User: The target is a RidA family protein from Acetobacteraceae.

Target sequence: MISGTFAPAAIEHRAPLNRPREVRVRRVTGFDRSRNGFSRRLSDQCRQALRNGADSLATAGLSMQDVVRVVYLVRDADAFPACFPFLRDAFGEARPAATLRFVDGFDVDGMQIELELFARAGVSEPDRGTRLRDD

Starting minibinder: EERPLPRLSPDDFDIVLRALLERMDEFFHYYYQGDYEKIEKAAEDLKEELARKGIDAHVFFDEDPGGFLVITIYVDDGPSYVSIEFPPLLQ

Here is the predicted structure of the unmutated complex.
């Protein structure tokens, strides 16, 4: 019984017919192929998950700079601030909306964090004074 | 790029999320007690703390259909927000 729903209402009004495609990358974990597993620390898993997410976006021609929202599923809220430097490194100038969702656990032993990334493919911008701000 | 209106700076993002996390046990405690008045007061206190730090925030709480308590902090009027979901009470 787990469900979370929040969305900025304003985004829903933008140009639905000409809207750029949204790319959702689900179940991004901190699995590290070089270790064939997960690091012990949440922050190390977060760092790896951000890298894995960037790799997934790259297959769609996108980067972490295209991310507009991230959902962080975590077990241990107290440990999450240790992830902040890695969030800064990963997103740079793109500062996506953040949802922190606490869960009781994950299906895989040792897993401590999972991400969902929401990115938007580039949108051609009209050069008029009035942007297409249709809310 | 048709970028959305202002987004949280990295410093403001850290401030907002840390402030929410520091109050997390308080919100969780009141939620388990069913004390929505204290949740509302805590949300207002958080807004005031962020205002003292120069962040114009709107703090909302809601309960989603799955029984999660959701605290959302919108900054400015844009899509910039930080939220936290607390799991539902154990039955």
């Amino acid at each position: 019984m787990i469900s979370g729903t929040f969305a900025p209402a304003a985004i829903e009004h933008r140009a639905p017919l000409n809207r750029p495609r949204e790319v959702r990358v689900r179940r991004v974990t901190g699995f590290d192929r070089s270790r064939n597993g997960f690091s012990r620390r949440l922050s190390d898993q977060c760092r790896q998950a951000l890298r894995n997410g960037a790799d997934s976006l790259a297959t769609a021609g996108l980067s972490m700079q295209d991310v507009v929202r991230v959902v962080y599923l975590v077990r241990d809220a107290d440990a999450f601030p240790a992830c902040f430097p890695f969030l800064r490194d990963a997103f740079g100038e793109a500062r996506p909306a953040a949802t922190l969702r606490f869960v009781d656990g994950f299906d895989v032993d040792g897993m401590q964090i999972e991400l969902e990334l929401f990115a938007r493919a580039g949108v051609s911008e009209p050069d008029r004074g009035t942007r297409l701000r249709d809310d | 790029e048709e970028r959305p209106l202002p987004r949280l700076s990295p410093d403001d993002f850290d401030i907002v999320l840390r402030a929410l996390l520091e109050r997390m046990d308080e919100f969780f405690h009141y939620y388990y007690q069913g004390d929505y008045e204290k949740i509302e007061k805590a949300a207002e206190d958080l807004k005031e703390e962020l205002a003292r730090k120069g962040i114009d925030a709107h703090v909302f709480f809601d309960e989603d259909p799955g029984g999660f308590l959701v605290i959302t902090i919108y900054v400015d009027d844009g899509p910039s927000y930080v939220s936290i979901e607390f799991p539902p009470l154990l039955q």

All structures and binding effects here come from computational prediction, not measurement. What does L17E do to the binder?

Advisor: Predicted binding is much weaker. L17, in the first helix, rests against target F80 and F84, and with glutamate there the model finds no reliable pose. Burying a charge against these aromatic rings is probably too costly.

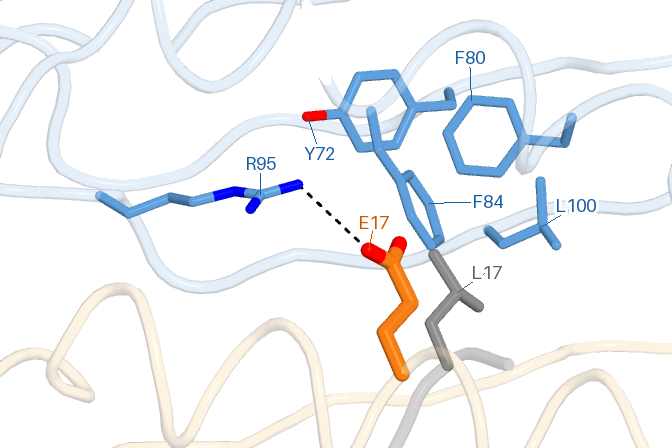
L17E near target F80, F84 and L100, with the old side chain gray, the new one orange and target residues blue. Dashes in these pictures mark polar contacts in a single prediction; the description keeps to bonds found in a majority of the models.

User: What about V82M, in the third strand?

Advisor: Predicted affinity is lower. Both residues only graze target A98, but the binder shifts: its F13 gains contact with target F84 while its R18 loses it. The longer side chain may disturb how the binder sits.

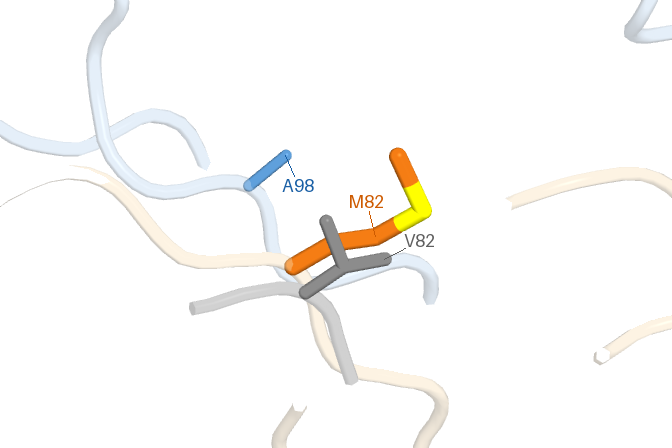
V82M beside target A98.

User: And Y74R, in the second strand?

Advisor: It is predicted to be tolerated, with essentially no change. Neither residue touches the target consistently, and the starting design remains the baseline.

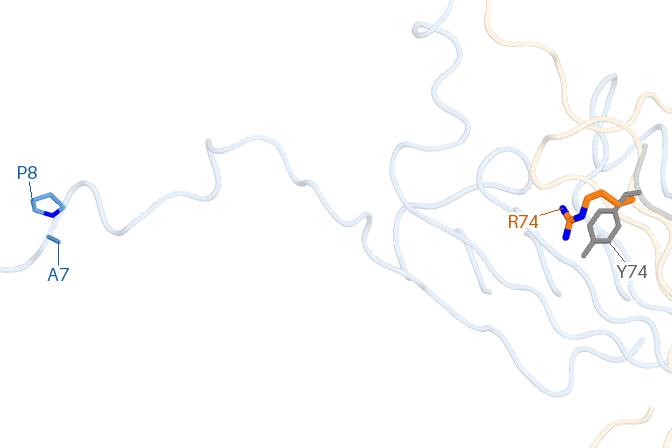
Y74R with target A7 and P8.

User: How does Y81Q+P87R fare?

Advisor: It is a far poorer predicted binder, with no dependable pose. In the baseline, Y81 pairs its backbone with target A98, lies against A97 and hydrogen-bonds to R69, whereas binder P87 only brushes target F102. Losing the tyrosine is a plausible cause, but the substitutions are not separated.

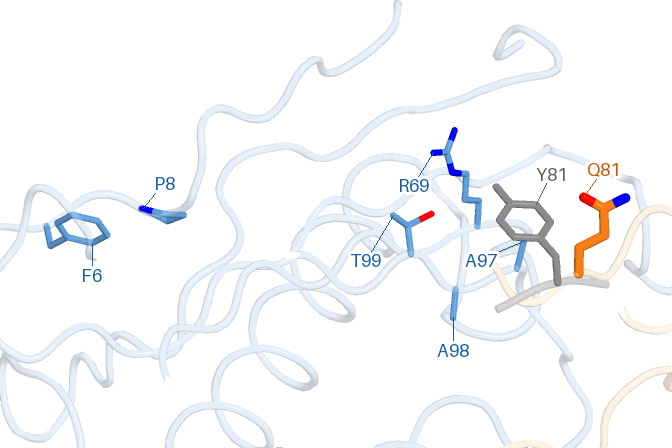
Y81Q with target R69, A97 and A98.

User: What happens with P10Y+P79W?

Advisor: Predicted affinity is about the same. Y10 keeps the proline's contacts with target R88 and R95 and adds L87, while W79 makes no lasting contact. In the shifted pose, binder L17 touches more of the target but D14 loses its salt bridge to target R88, so gains and losses may cancel.

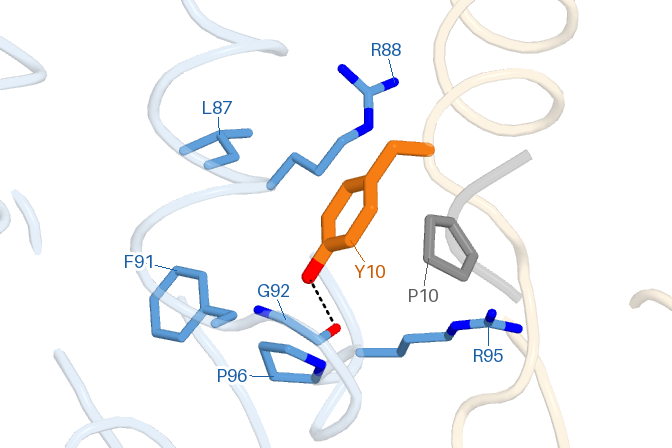
P10Y with target L87, R88 and R95.

User: What about M24K, in the first helix?

Advisor: The modelled interface improves greatly. Like methionine, lysine lies against target A77 and F102, but it also forms a salt bridge with D78. A long hydrocarbon stem with a positive tip seems well suited to this boundary between nonpolar and acidic surface. The pose adjusts, bringing binder L21 onto target F102, and this mutant becomes the baseline.

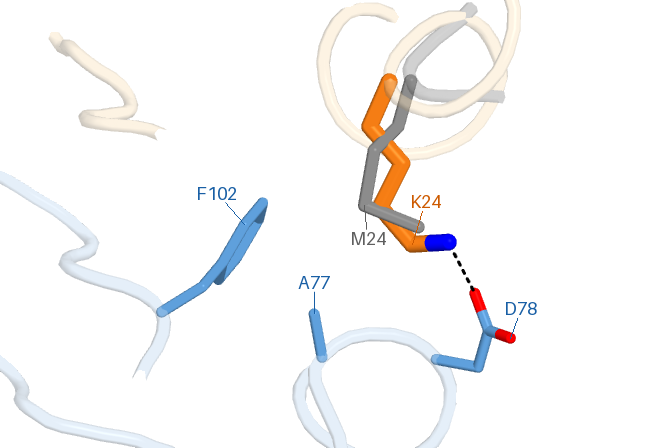
M24K with target A77, D78 and F102.

User: And H58E+F68Q on top of that?

Advisor: Predicted binding is stronger, and both substitutions are carried forward. Neither strand position contacts the target steadily, before or after, so the effect is presumably indirect. Binder R7 now touches target Q65 and A94 and hydrogen-bonds to the Q65 backbone, while binder L21 leaves target F102.

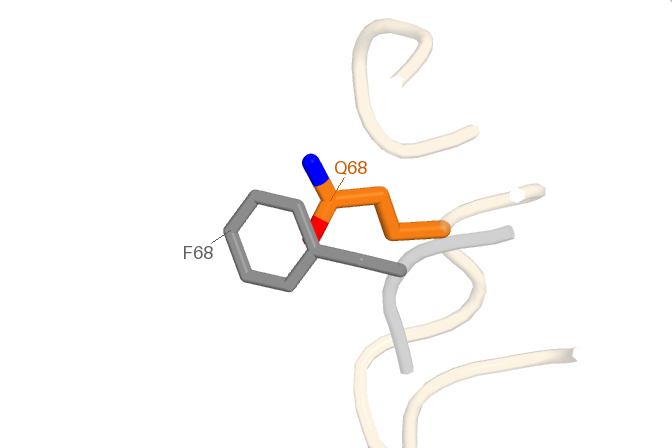
F68Q, with no target residue close enough to draw.

User: What does F86V do?

Advisor: The modelled interface deteriorates. F86, in the loop after the third strand, rests on target F102, which valine seems too short to reach. Binder F28 picks up that contact, but E85 loses its backbone hydrogen bond to target F102.

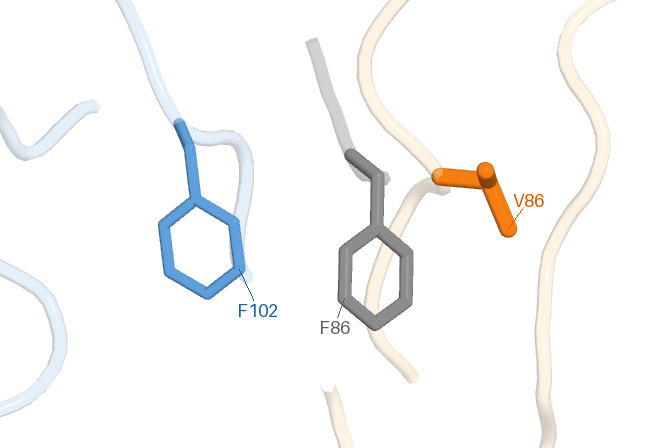
F86V beside target F102.

User: How about P6A+P87L?

Advisor: Predicted affinity is much lower. These loop prolines touch target V68 and F102, respectively. Alanine makes no steady contact, and leucine meets target R101 and V103 instead. The pose shifts, and binder R7 leaves target Q65 and A94. Either proline may help hold its loop in shape.

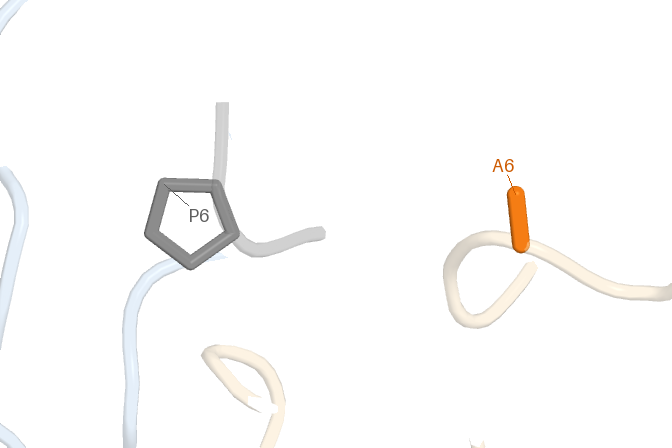
P6A, with the old binder laid onto the new pose and no target residue close enough to draw.

User: And L8K, in the N-terminal loop?

Advisor: This is a poorer predicted binder. The backbone hydrogen bond from L8 to target R95 disappears, as do the loop's contacts with target V68 and Q65. Since the lost bond uses the backbone, lysine probably acts by repositioning the loop.

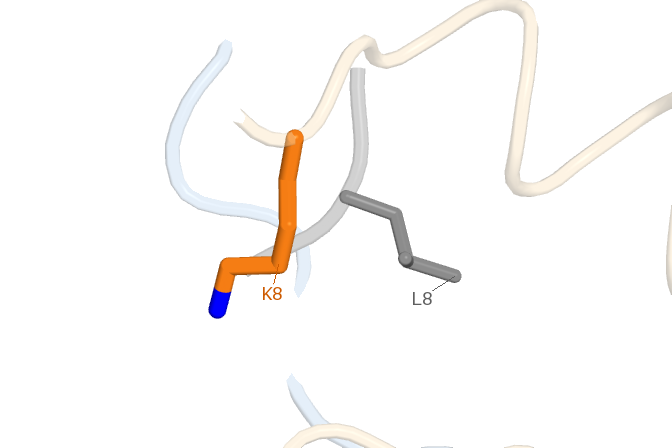
L8K, with the old binder laid onto the new pose and no target residue near enough to show.

User: What comes of D14L+S83D?

Advisor: The pair is predicted to be very damaging. L14 still touches target F84 but cannot form the aspartate's salt bridges to R88 and R95. D83 retains the serine's hydrogen bonds to target A98, T99 and L100, though a charge within this strand pairing may be costly. Either could be responsible.

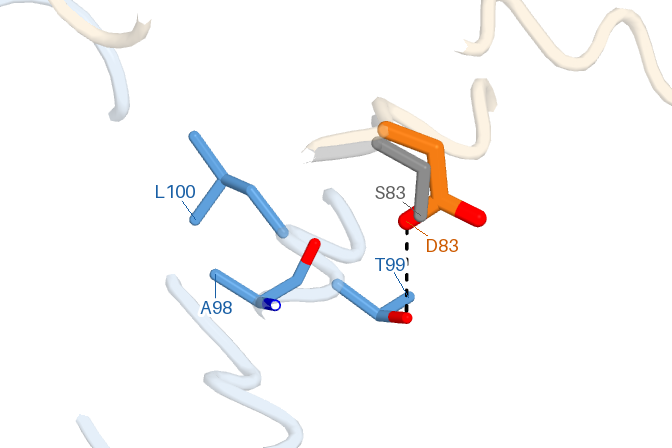
S83D with target A98, T99 and L100, the old binder laid onto the new pose.

User: What about L21H?

Advisor: Predicted binding weakens sharply. Leucine sits against target P81 and L100. Histidine keeps P81 but trades L100 for A77 and D78, hydrogen-bonding to the A77 backbone. The shifted pose also puts binder D25 near target D78, pairing like charges. The new hydrogen bond apparently cannot replace nonpolar packing.

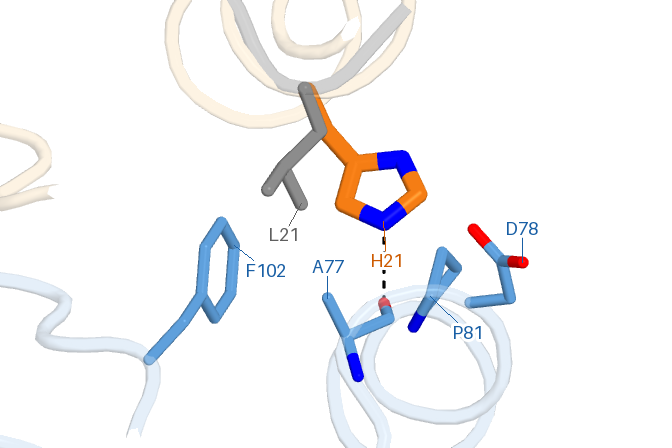
L21H with target A77, D78 and P81, the old binder laid onto the new pose.

User: And R7P?

Advisor: Predicted affinity drops. This loop arginine touches target Q65, A94 and R95 and hydrogen-bonds to the Q65 backbone. Proline keeps only A94, probably because it has neither the reach nor a hydrogen-bond donor.

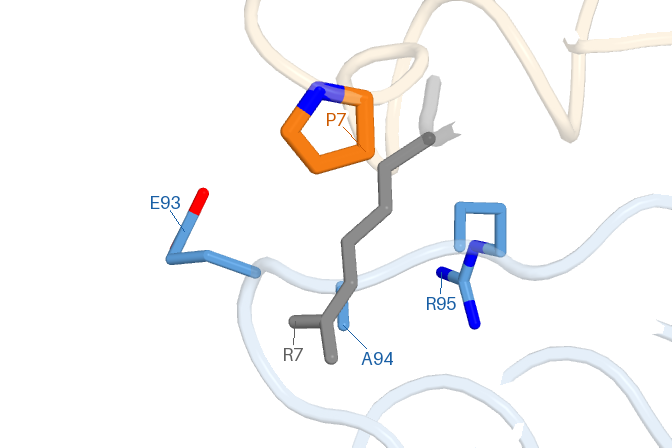
R7P with target A94 and R95, the old binder laid onto the new pose.

User: How does E2D+I84E turn out?

Advisor: The modelled interface deteriorates severely, leaving no trustworthy pose. Binder E2 has no regular target contact, whereas I84, in the third strand, leans on target F102. A charge at that nonpolar spot is the likelier cause, although it is not tested alone.

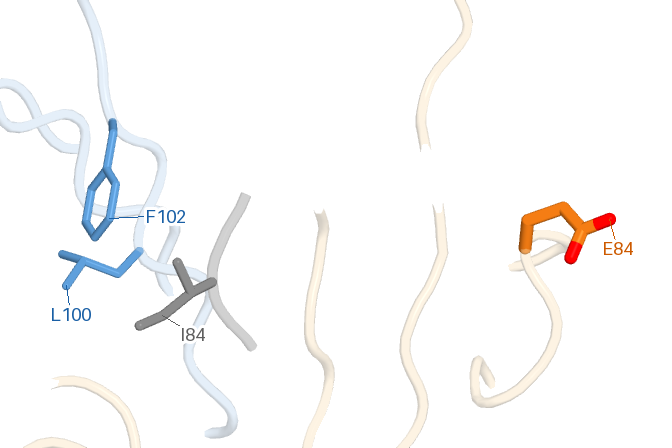
I84E with target L100 and F102, the mutant laid onto the baseline's pose.

User: What about F13I+D14E, in the first helix?

Advisor: Predicted binding is weaker. F13 contacts target L87, R95 and A98, and the smaller isoleucine holds none of them. E14 keeps target F84 and the salt bridge to R88 but loses the one to R95. Both substitutions give something up.

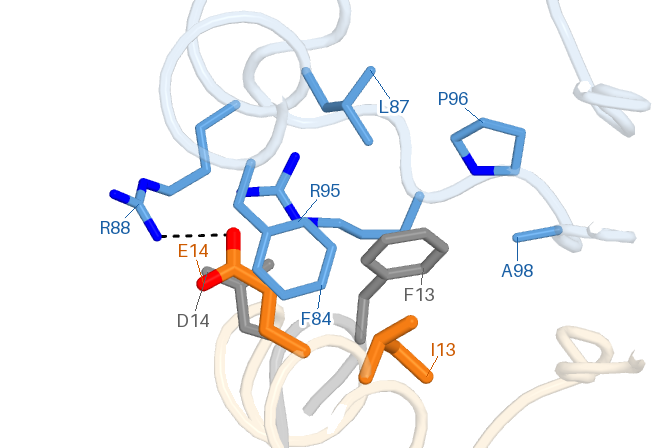
F13I+D14E with target F84, L87, R88, R95 and A98.

User: And P6M+F13W?

Advisor: Predicted affinity is lower. W13 retains the phenylalanine's contacts and adds target F84, but M6 gives up target V68 and only skims R95 and P96. Binder R7 also stops resting on target Q65. The cost could lie in the loop or in the bulkier ring.

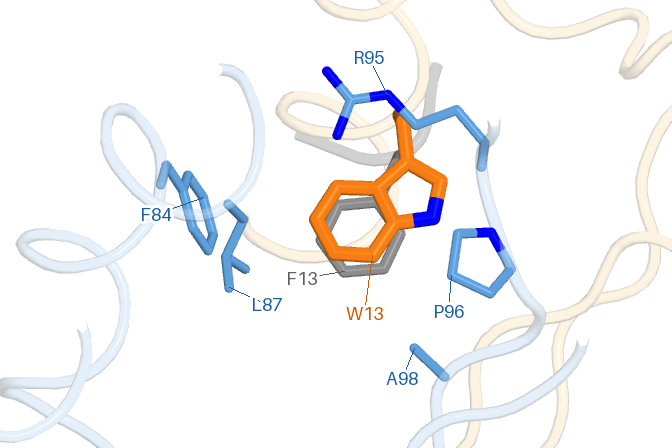
F13W with target F84, L87, R95 and A98.

User: What does P4Q+L5W do?

Advisor: Predicted binding hardly changes, so the baseline stays. Q4 loses the proline's faint contact with target R120, and W5 lies against R120 in place of the leucine's partner, V68. This end of the loop seems able to exchange contacts at little cost.

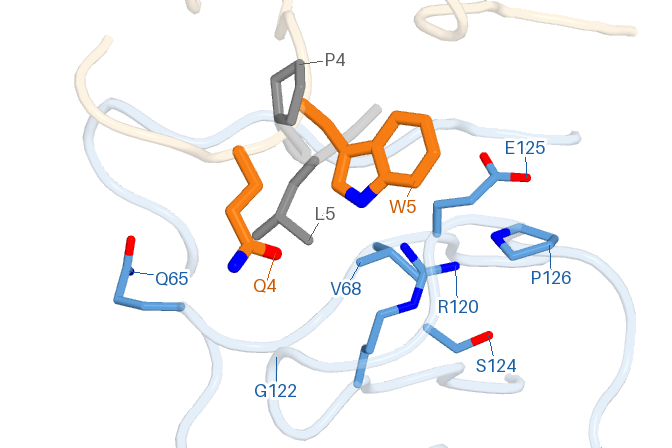
P4Q+L5W with target V68 and R120.

User: How about D14E+S83A?

Advisor: The pair is predicted to be advantageous and becomes the baseline. E14 again keeps target F84 and R88 while losing the R95 salt bridge. A83 preserves the backbone bonds to target A98 and L100 and packs against T99 instead of hydrogen-bonding to it. The pose shifts, returning binder L21 to target F102. D14E also appears in the poorer F13I+D14E mutant, but neither substitution here is tested alone, so the credit cannot be assigned.

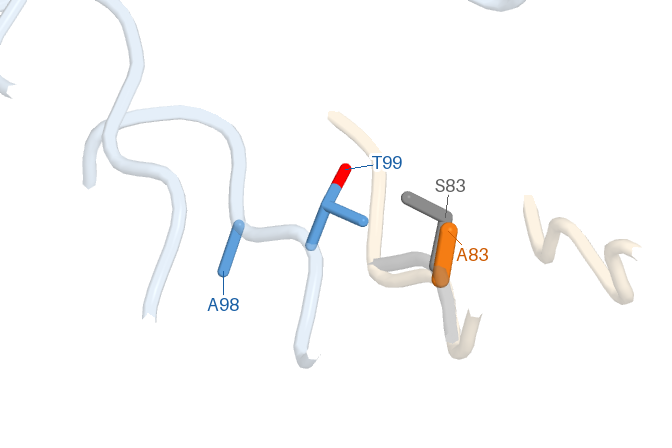
S83A with target A98 and T99, the old binder laid onto the new pose.

User: Which design is best overall?

Advisor: The one carrying D14E+M24K+H58E+F68Q+S83A. It is a far better predicted binder than the start, with a confidently modelled interface.

Final sequence: EERPLPRLSPDDFEIVLRALLERKDEFFHYYYQGDYEKIEKAAEDLKEELARKGIDAEVFFDEDPGGQLVITIYVDDGPSYVAIEFPPLLQ

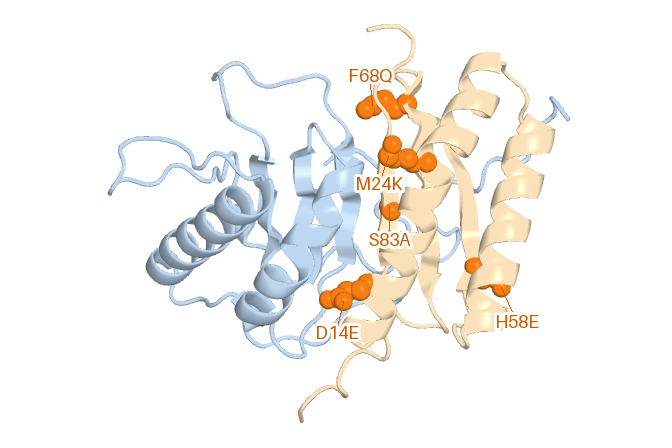
The final complex, with the target pale blue, the binder pale orange and side chains that differ from the start as orange spheres.

User: What does this target want from a binder?

Advisor: The predictions favor a helix and a strand that together cover its nonpolar surface. On the helix, binder F13, L17 and L21 supply hydrophobic side chains for target F80, P81, F84, L87, L100 and F102. Complementary charges flank them: acidic residues at binder positions 11 and 14 for target R88, and lysine at 24 for target D78, the clearest single gain.

Binder Y81, A83 and E85 pair through their backbones with target A98, L100 and F102, and E85 adds a salt bridge to R101. Small, uncharged side chains appear to suit binder position 83, and nonpolar I84, F86 and P87 surround target F102. The binder's N-terminal loop fares better with R7 and L8 retained.

The predictions argue against glutamate at 17, histidine at 21, methionine at 82 and a smaller side chain at 86. Evidence from paired substitutions, which is less certain, also discourages charge at 83 or 84, shrinking F13, and replacing P6, Y81 or P87.